Nanobody substitutions against a bacterial 7,8-dihydroneopterin aldolase

The target was a bacterial 7,8-dihydroneopterin aldolase, an enzyme of folate biosynthesis.

Target sequence: MTKARRLGARPAEAQDEILIQGIRIPCALGVTATERKMRRPVLVDLELGLDLERAGITDRLSDTVDYGAVYQVVEEVANQRDYRLVESLCEEIIEAIFDAFPVDEIQITARKFAPLAGSVEHTGVRLRRYRSV

Starting nanobody (VHH), 119 residues: QVQLQESGGGLVQAGGSLRLSCAASGTTVSDYNMGWYRQAPGKQREWVAGITNKGSINYADFVKGRFTISRDNAKNTVFLQMNSLKPEDTAVYYCNRYLTVGLIQYRPWGKGTQVTVSS

Backbone model:
Amino acid sequence: MTKARRLGARPAEAQDEILIQGIRIPCALGVTATERKMRRPVLVDLELGLDLERAGITDRLSDTVDYGAVYQVVEEVANQRDYRLVESLCEEIIEAIFDAFPVDEIQITARKFAPLAGSVEHTGVRLRRYRSV
Amino acid sequence: QVQLQESGGGLVQAGGSLRLSCAASGTTVSDYNMGWYRQAPGKQREWVAGITNKGSINYADFVKGRFTISRDNAKNTVFLQMNSLKPEDTAVYYCNRYLTVGLIQYRPWGKGTQVTVSS
């Protein structure tokens, strides 16, 4: 396994991922000022695509991505300003992660709890982006 | 689309002063941490000074009170007043939005403005 990388489908279809799941951040998010003042938590899940083979061999933090650092980036972006749309929040998180870490692909899922009284538990978006070359 | 236009650089003798400006469009400078970075030939780009969205101001240790960052929210512009300039301050200076975590610069970057300090 560590000596022979699996070469099945094209590399863009089969890439190792770091998972950071269940990030919970109170956020000023919503179309109306009343919604933004509520600062309801947003749940964020991240899947970060990169080659993890070297880190698996070397056992060195410098060969992978520090999850704690990623979380701190997400938290700062989420709290830096007000957002009207969860899509905009997600795009800024994605850009910040690409600028800060050597990842090739990001999938983000962001969910808002209880956006409708008693009818919907949460709504959200899922975006997938690739690093621009 | 966010655009950043740095200006105010030039050639100055050691001990002199320059005032850099950064006009921003497509973004609101008061929504973000805004900072100045510099890059000398053959060196990595380094953070110089920052003003947070909440108004807190911080400087790199090498500044030692010589530089002052400020912003004018009505003009959507950030400034760097540089006094007591040294030859070591010679670099291209960039303004940018940044995150306090790791002093990470957001894209896009402007073209920068050249500061050259002669002995």

The site was mostly helical. One stretch of the target supplied A69, Q72, V73, E76, V77, N79 and Q80, followed by the loop residue R81, and another supplied E92, E95, A96, D99 and A100. Numbering ran sequentially along each chain rather than following an antibody scheme. All structures and all changes in binding came from computation, with nothing measured. Each variant was built on the best design so far, called the working design, and compared with it.

1. Y32D, in the binder's CDR1, came out behind in the prediction. The tyrosine had packed against target Q80, R81 and E92 and hydrogen-bonded to R81 and E92. With aspartate, the nanobody could not be placed reliably. A short acid probably could not fill the ring's space, and its charge may have been unwelcome near E92. Y32 was kept.

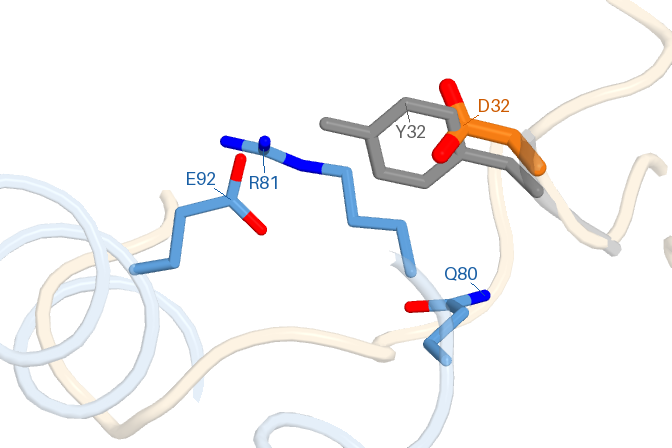
Y32D overlaid on the earlier pose near target Q80, R81 and E92, with the old side chain gray, the new one orange and target residues blue. The close-ups each come from a single predicted structure, whose polar contacts are dashed; the description keeps to bonds found in a majority of the models.

2. V101D, in CDR3, was predicted to be severely damaging. The valine had rested on target Q72 while its backbone hydrogen-bonded to E76, and the variant had no dependable pose. Putting a carboxylate beside E76 plausibly traded useful packing for repulsion. The valine stayed.

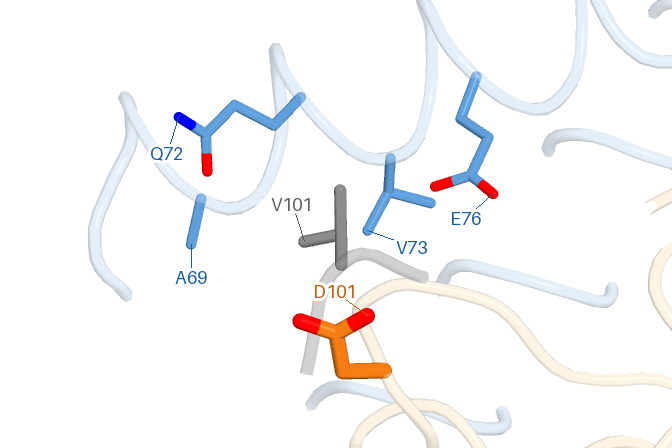
V101D overlaid on the earlier pose, with target A69, Q72, V73 and E76.

3. T100K, also in CDR3, was expected to hurt binding. The threonine had hydrogen-bonded to target E76 through both backbone and side chain. Lysine might seem a natural partner for glutamate, but no convincing complex emerged. The spot seemed to need a short hydroxyl close to the backbone, which a long, flexible amine could not imitate. The substitution was dropped.

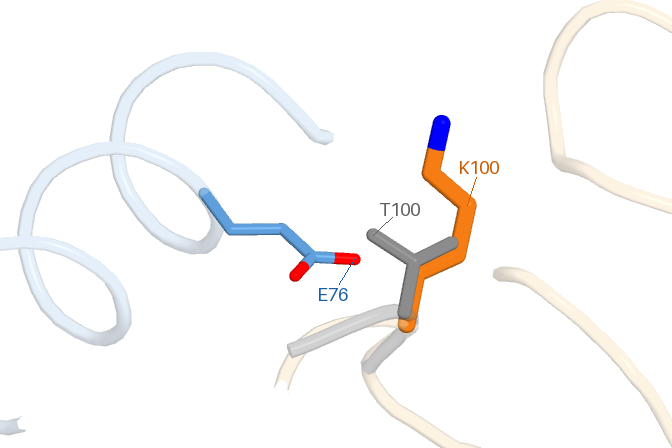
T100K beside target E76.

4. Y106H, in CDR3, was predicted to be tolerated, with essentially no change. The tyrosine's hydrogen bond to target Q80 gave way to histidine packing on A96 and hydrogen-bonding to D99. Elsewhere, binder R97 gained a salt bridge to target E95, while binder R107 lost its bridge to D99. These exchanges apparently balanced, and the working design remained the starting sequence.

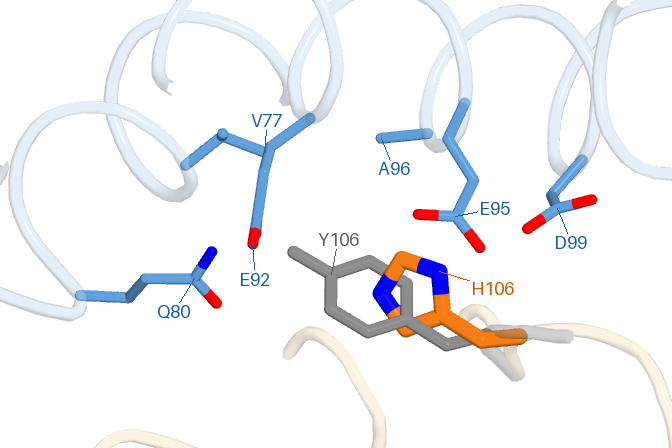
Y106H among target Q80, E92, E95, A96 and D99.

5. Y32Q+Y98K+Y106R fell far behind in the prediction. Binder Y32 had engaged target Q80, R81 and E92, Y98 in CDR3 had only grazed Q80, and Y106 had hydrogen-bonded to it. Removing these three rings left no trustworthy pose. Losing Y32 was a plausible cause, given variant 1, but the effects could not be separated. None was carried forward.

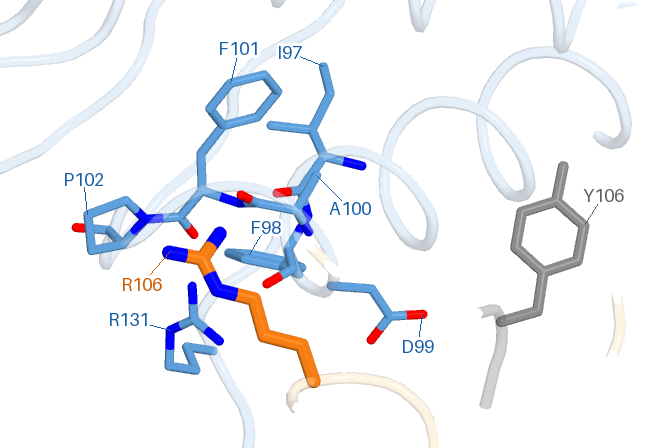
Y106R from the triple variant, overlaid on the earlier pose near target F98, D99, A100 and R131.

6. D31L+N33Y+L99V was predicted to be very damaging. In CDR1, D31 had lain against target R81 and N33 had hydrogen-bonded to E76, while L99 in CDR3 had packed on E76 and V77. The variant's placement was uncertain. A lost acid near R81, a bulky ring near E76 or a shorter hydrophobic side chain could each have contributed. All three were discarded.

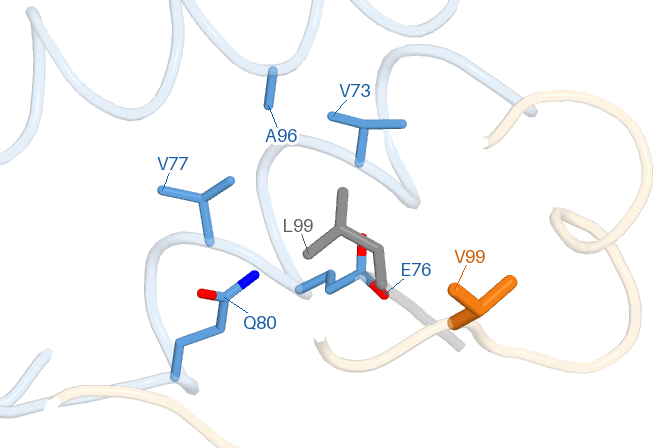
L99V with target V73, E76, V77, Q80 and A96.

7. N53I+I104V+Y106R came out ahead in the prediction. In CDR2, I53 packed on target Q80, replacing the asparagine's hydrogen bond to that residue's backbone. In CDR3, V104 kept the contact with target A100 but lost the one with D99. R106 gave up the tyrosine's bond to Q80, lay across A96 and formed a salt bridge with D99. Meanwhile, binder Y32 lost its Q80 packing and R81 hydrogen bond, and L99 left V77. Arginine looked well suited to this acidic stretch, though this variant alone could not assign credit. It became the working design.

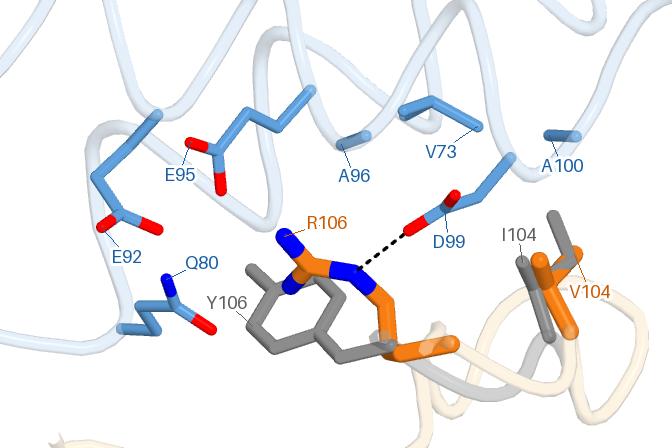
Y106R and I104V with target E92, E95, A96, D99 and A100.

8. R106Y, restoring the original tyrosine, was expected to weaken binding. The ring packed on target A96 and D99 but could not make the salt bridge. This reversal isolated position 106 and showed that arginine was preferred in this background, probably for its charge. R106 stayed.

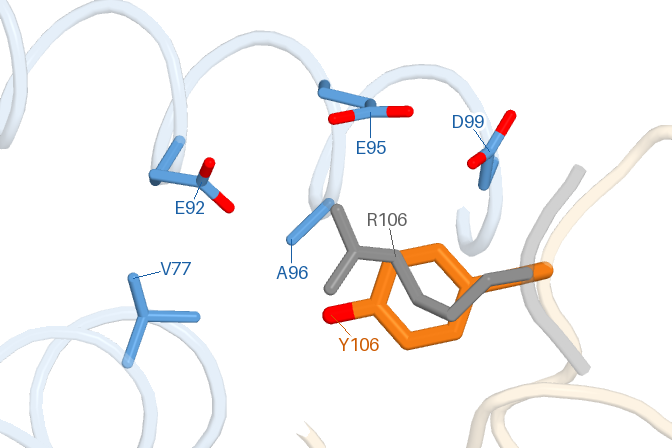
R106Y near target E92, E95, A96 and D99.

9. Y32I+K54L+L99I finished well behind the working design in the prediction. Binder Y32 had packed on and hydrogen-bonded to target E92, K54 in CDR2 had just brushed N79, and L99 had sat against V73, E76 and A96. No reliable pose remained. Isoleucine could not supply the tyrosine's hydrogen bond, and its branching might have fitted poorly at 99, but no single cause was established. The set was rejected.

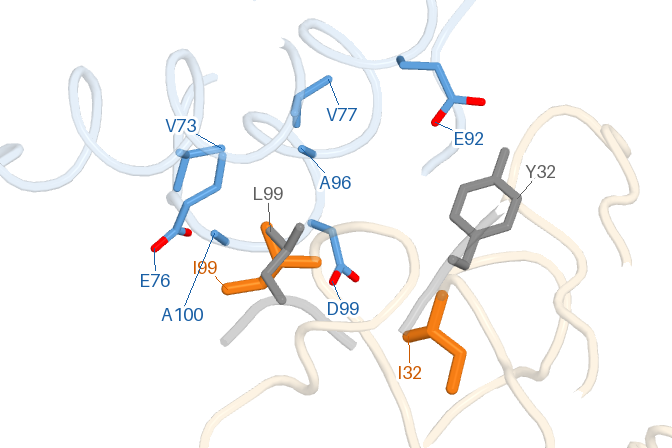
L99I and Y32I with target V73, E76, V77, E92 and A96.

10. R106T was predicted to do substantial damage. Arginine's packing on target A96 and salt bridge to D99 were replaced by no well-defined binding mode. Tyrosine and histidine had both reached these residues, so threonine probably suffered from being short as well as uncharged. The arginine was retained.

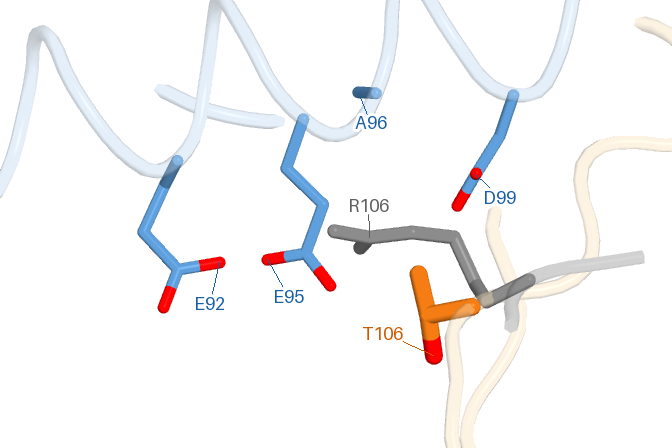
R106T facing target E92, E95, A96 and D99.

11. P108W, in CDR3, was expected to hurt badly. The proline had made no consistent contact with the target, yet the variant could not be positioned with confidence. Contacts did not explain this, although proline may have been holding the loop in shape. P108 was left in place.

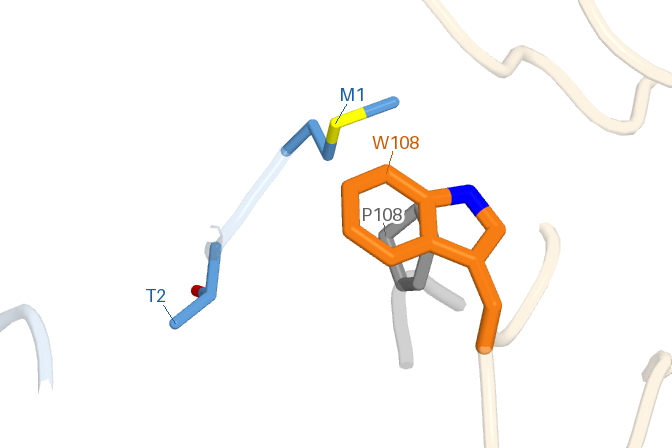
P108W overlaid on the earlier pose, with target M1 and T2.

12. V101A came out behind in the prediction. Valine had packed on target Q72 and E76 and made a backbone hydrogen bond to E76, whereas alanine held no stable contact. Binder L99 picked up target V77 and binder V104 picked up V73, without making up the loss. Together with variant 2, this suggested that valine's nonpolar bulk helped seat the loop on the helix. V101 was kept.

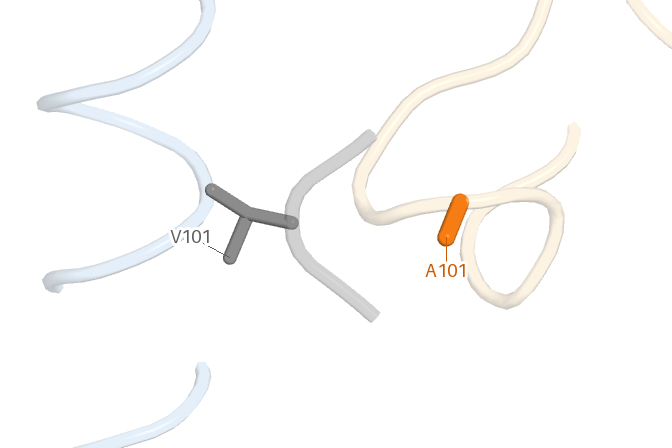
V101A with the old binder overlaid on the new pose, and no target residue near enough to draw.

13. G102F, in CDR3, was predicted to be advantageous. Glycine had made no lasting contact, while phenylalanine packed on target A69 and V73. The ring probably helped by covering a hydrophobic patch that glycine, having no side chain, had left unused. F102 joined the working design.

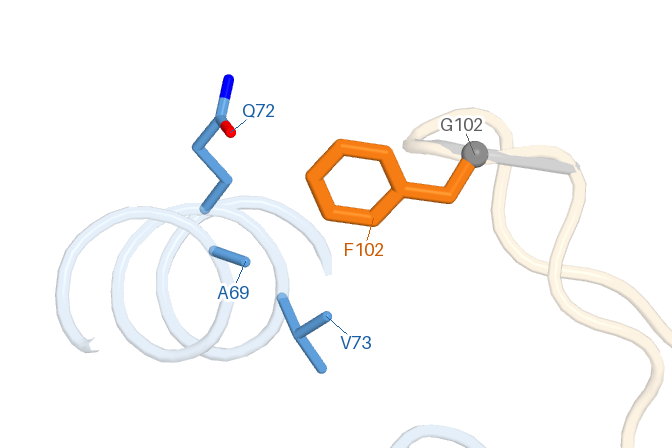
G102F with target A69, Q72 and V73.

14. Y32R was predicted to be highly damaging. The tyrosine had packed on and hydrogen-bonded to target E92. Although arginine could in principle pair with that glutamate, the variant had no credible pose. With both an acid and a base faring poorly here, the ring and its hydroxyl seemed to matter more than charge. Y32 stayed.

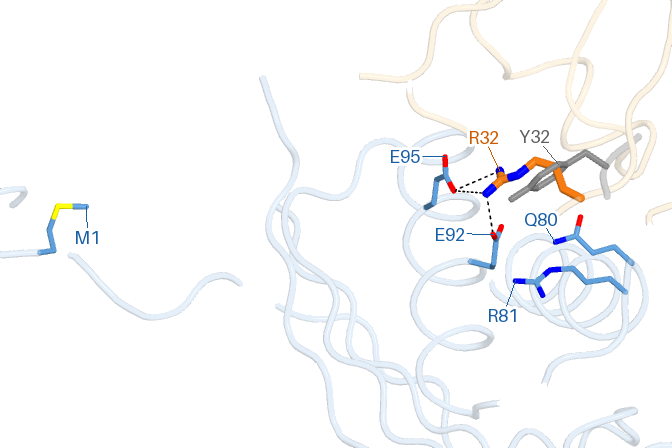
Y32R near target Q80, R81, E92 and E95.

15. I53S, in CDR2, was expected to help. Isoleucine had packed on target Q80 and R81, whereas serine hydrogen-bonded to the backbone of Q80, as the original asparagine had. Binder Y32 regained its Q80 packing and R81 hydrogen bond, and K54 gained a hydrogen bond to the backbone of target N79, though R106 lost some packing on D99. A small polar side chain probably let CDR1 and CDR2 settle better against the end of the helix. S53 was carried forward.

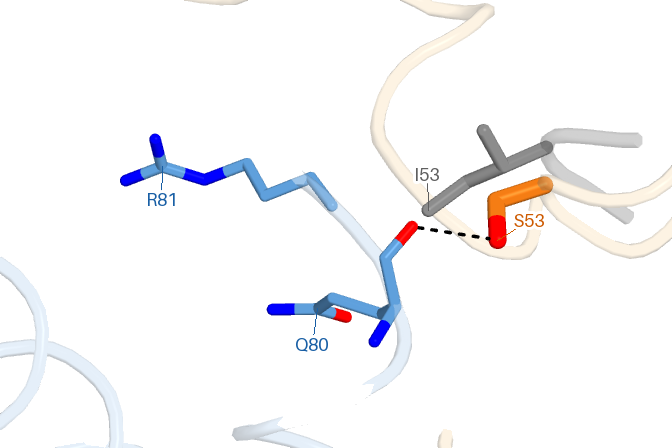
I53S beside target Q80 and R81.

16. Y98L, in CDR3, came out far behind in the prediction. The tyrosine had only skimmed target E76, yet leucine left the complex without a reliable pose. So slight a contact did not account for the loss, and the ring may instead have supported the nanobody's own loops. The working design was unchanged.

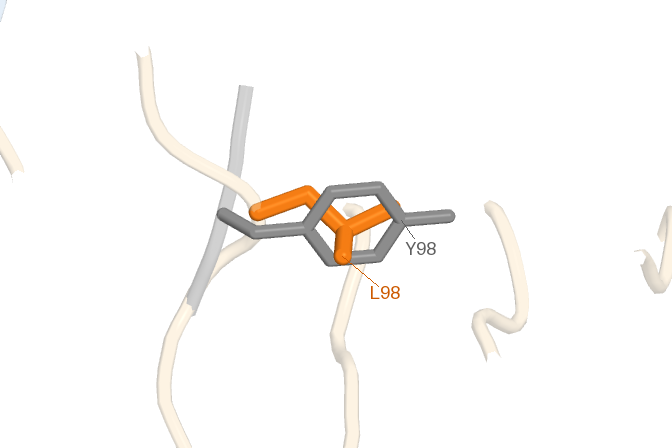
Y98L overlaid on the earlier pose, with no target residue close enough to draw.

The best design overall was variant 15, carrying N53S+G102F+I104V+Y106R relative to the start. It came out far ahead of the starting nanobody in the prediction, and its modelled interface was moderately confident.

Final sequence: QVQLQESGGGLVQAGGSLRLSCAASGTTVSDYNMGWYRQAPGKQREWVAGITSKGSINYADFVKGRFTISRDNAKNTVFLQMNSLKPEDTAVYYCNRYLTVFLVQRRPWGKGTQVTVSS

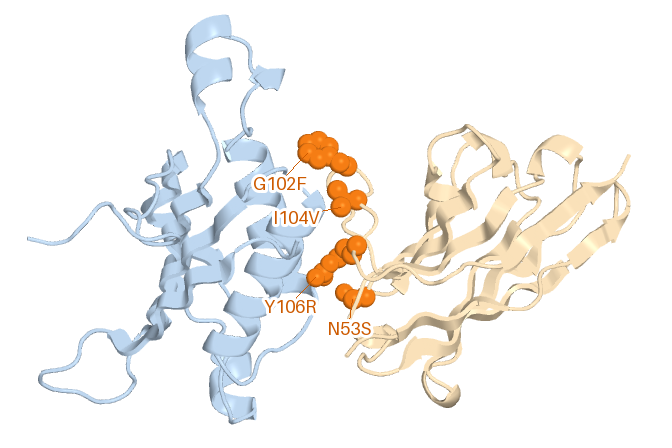
The final complex, with the target pale blue, the binder pale orange and the side chains that differ from the start as orange spheres.

The predictions favored a binder that surrounded target E76 with hydrogen bonds, from N33, the T100 hydroxyl and the backbones of T100 and V101. Next to these they favored nonpolar packing, with binder L99 on target V73 and A96, V101 on Q72 and V73, and an aromatic F102 on A69. The acidic stretch suited a long, positive side chain at binder position 106, where arginine finally formed salt bridges with target E92, E95 and D99. Binder V104 and R107 also lay against D99, although I104V was never tested alone. Around target Q80 and R81, the predictions favored tyrosine at binder position 32, which also bonded to E92, and a small hydrogen-bonding residue at 53.

They disfavored charged replacements for binder Y32, lysine at 100, an acid or a smaller side chain at 101, and a short, neutral residue at 106. They also argued for keeping binder Y98 and P108, where the substitutions tried were very costly in the prediction despite little or no contact with the target.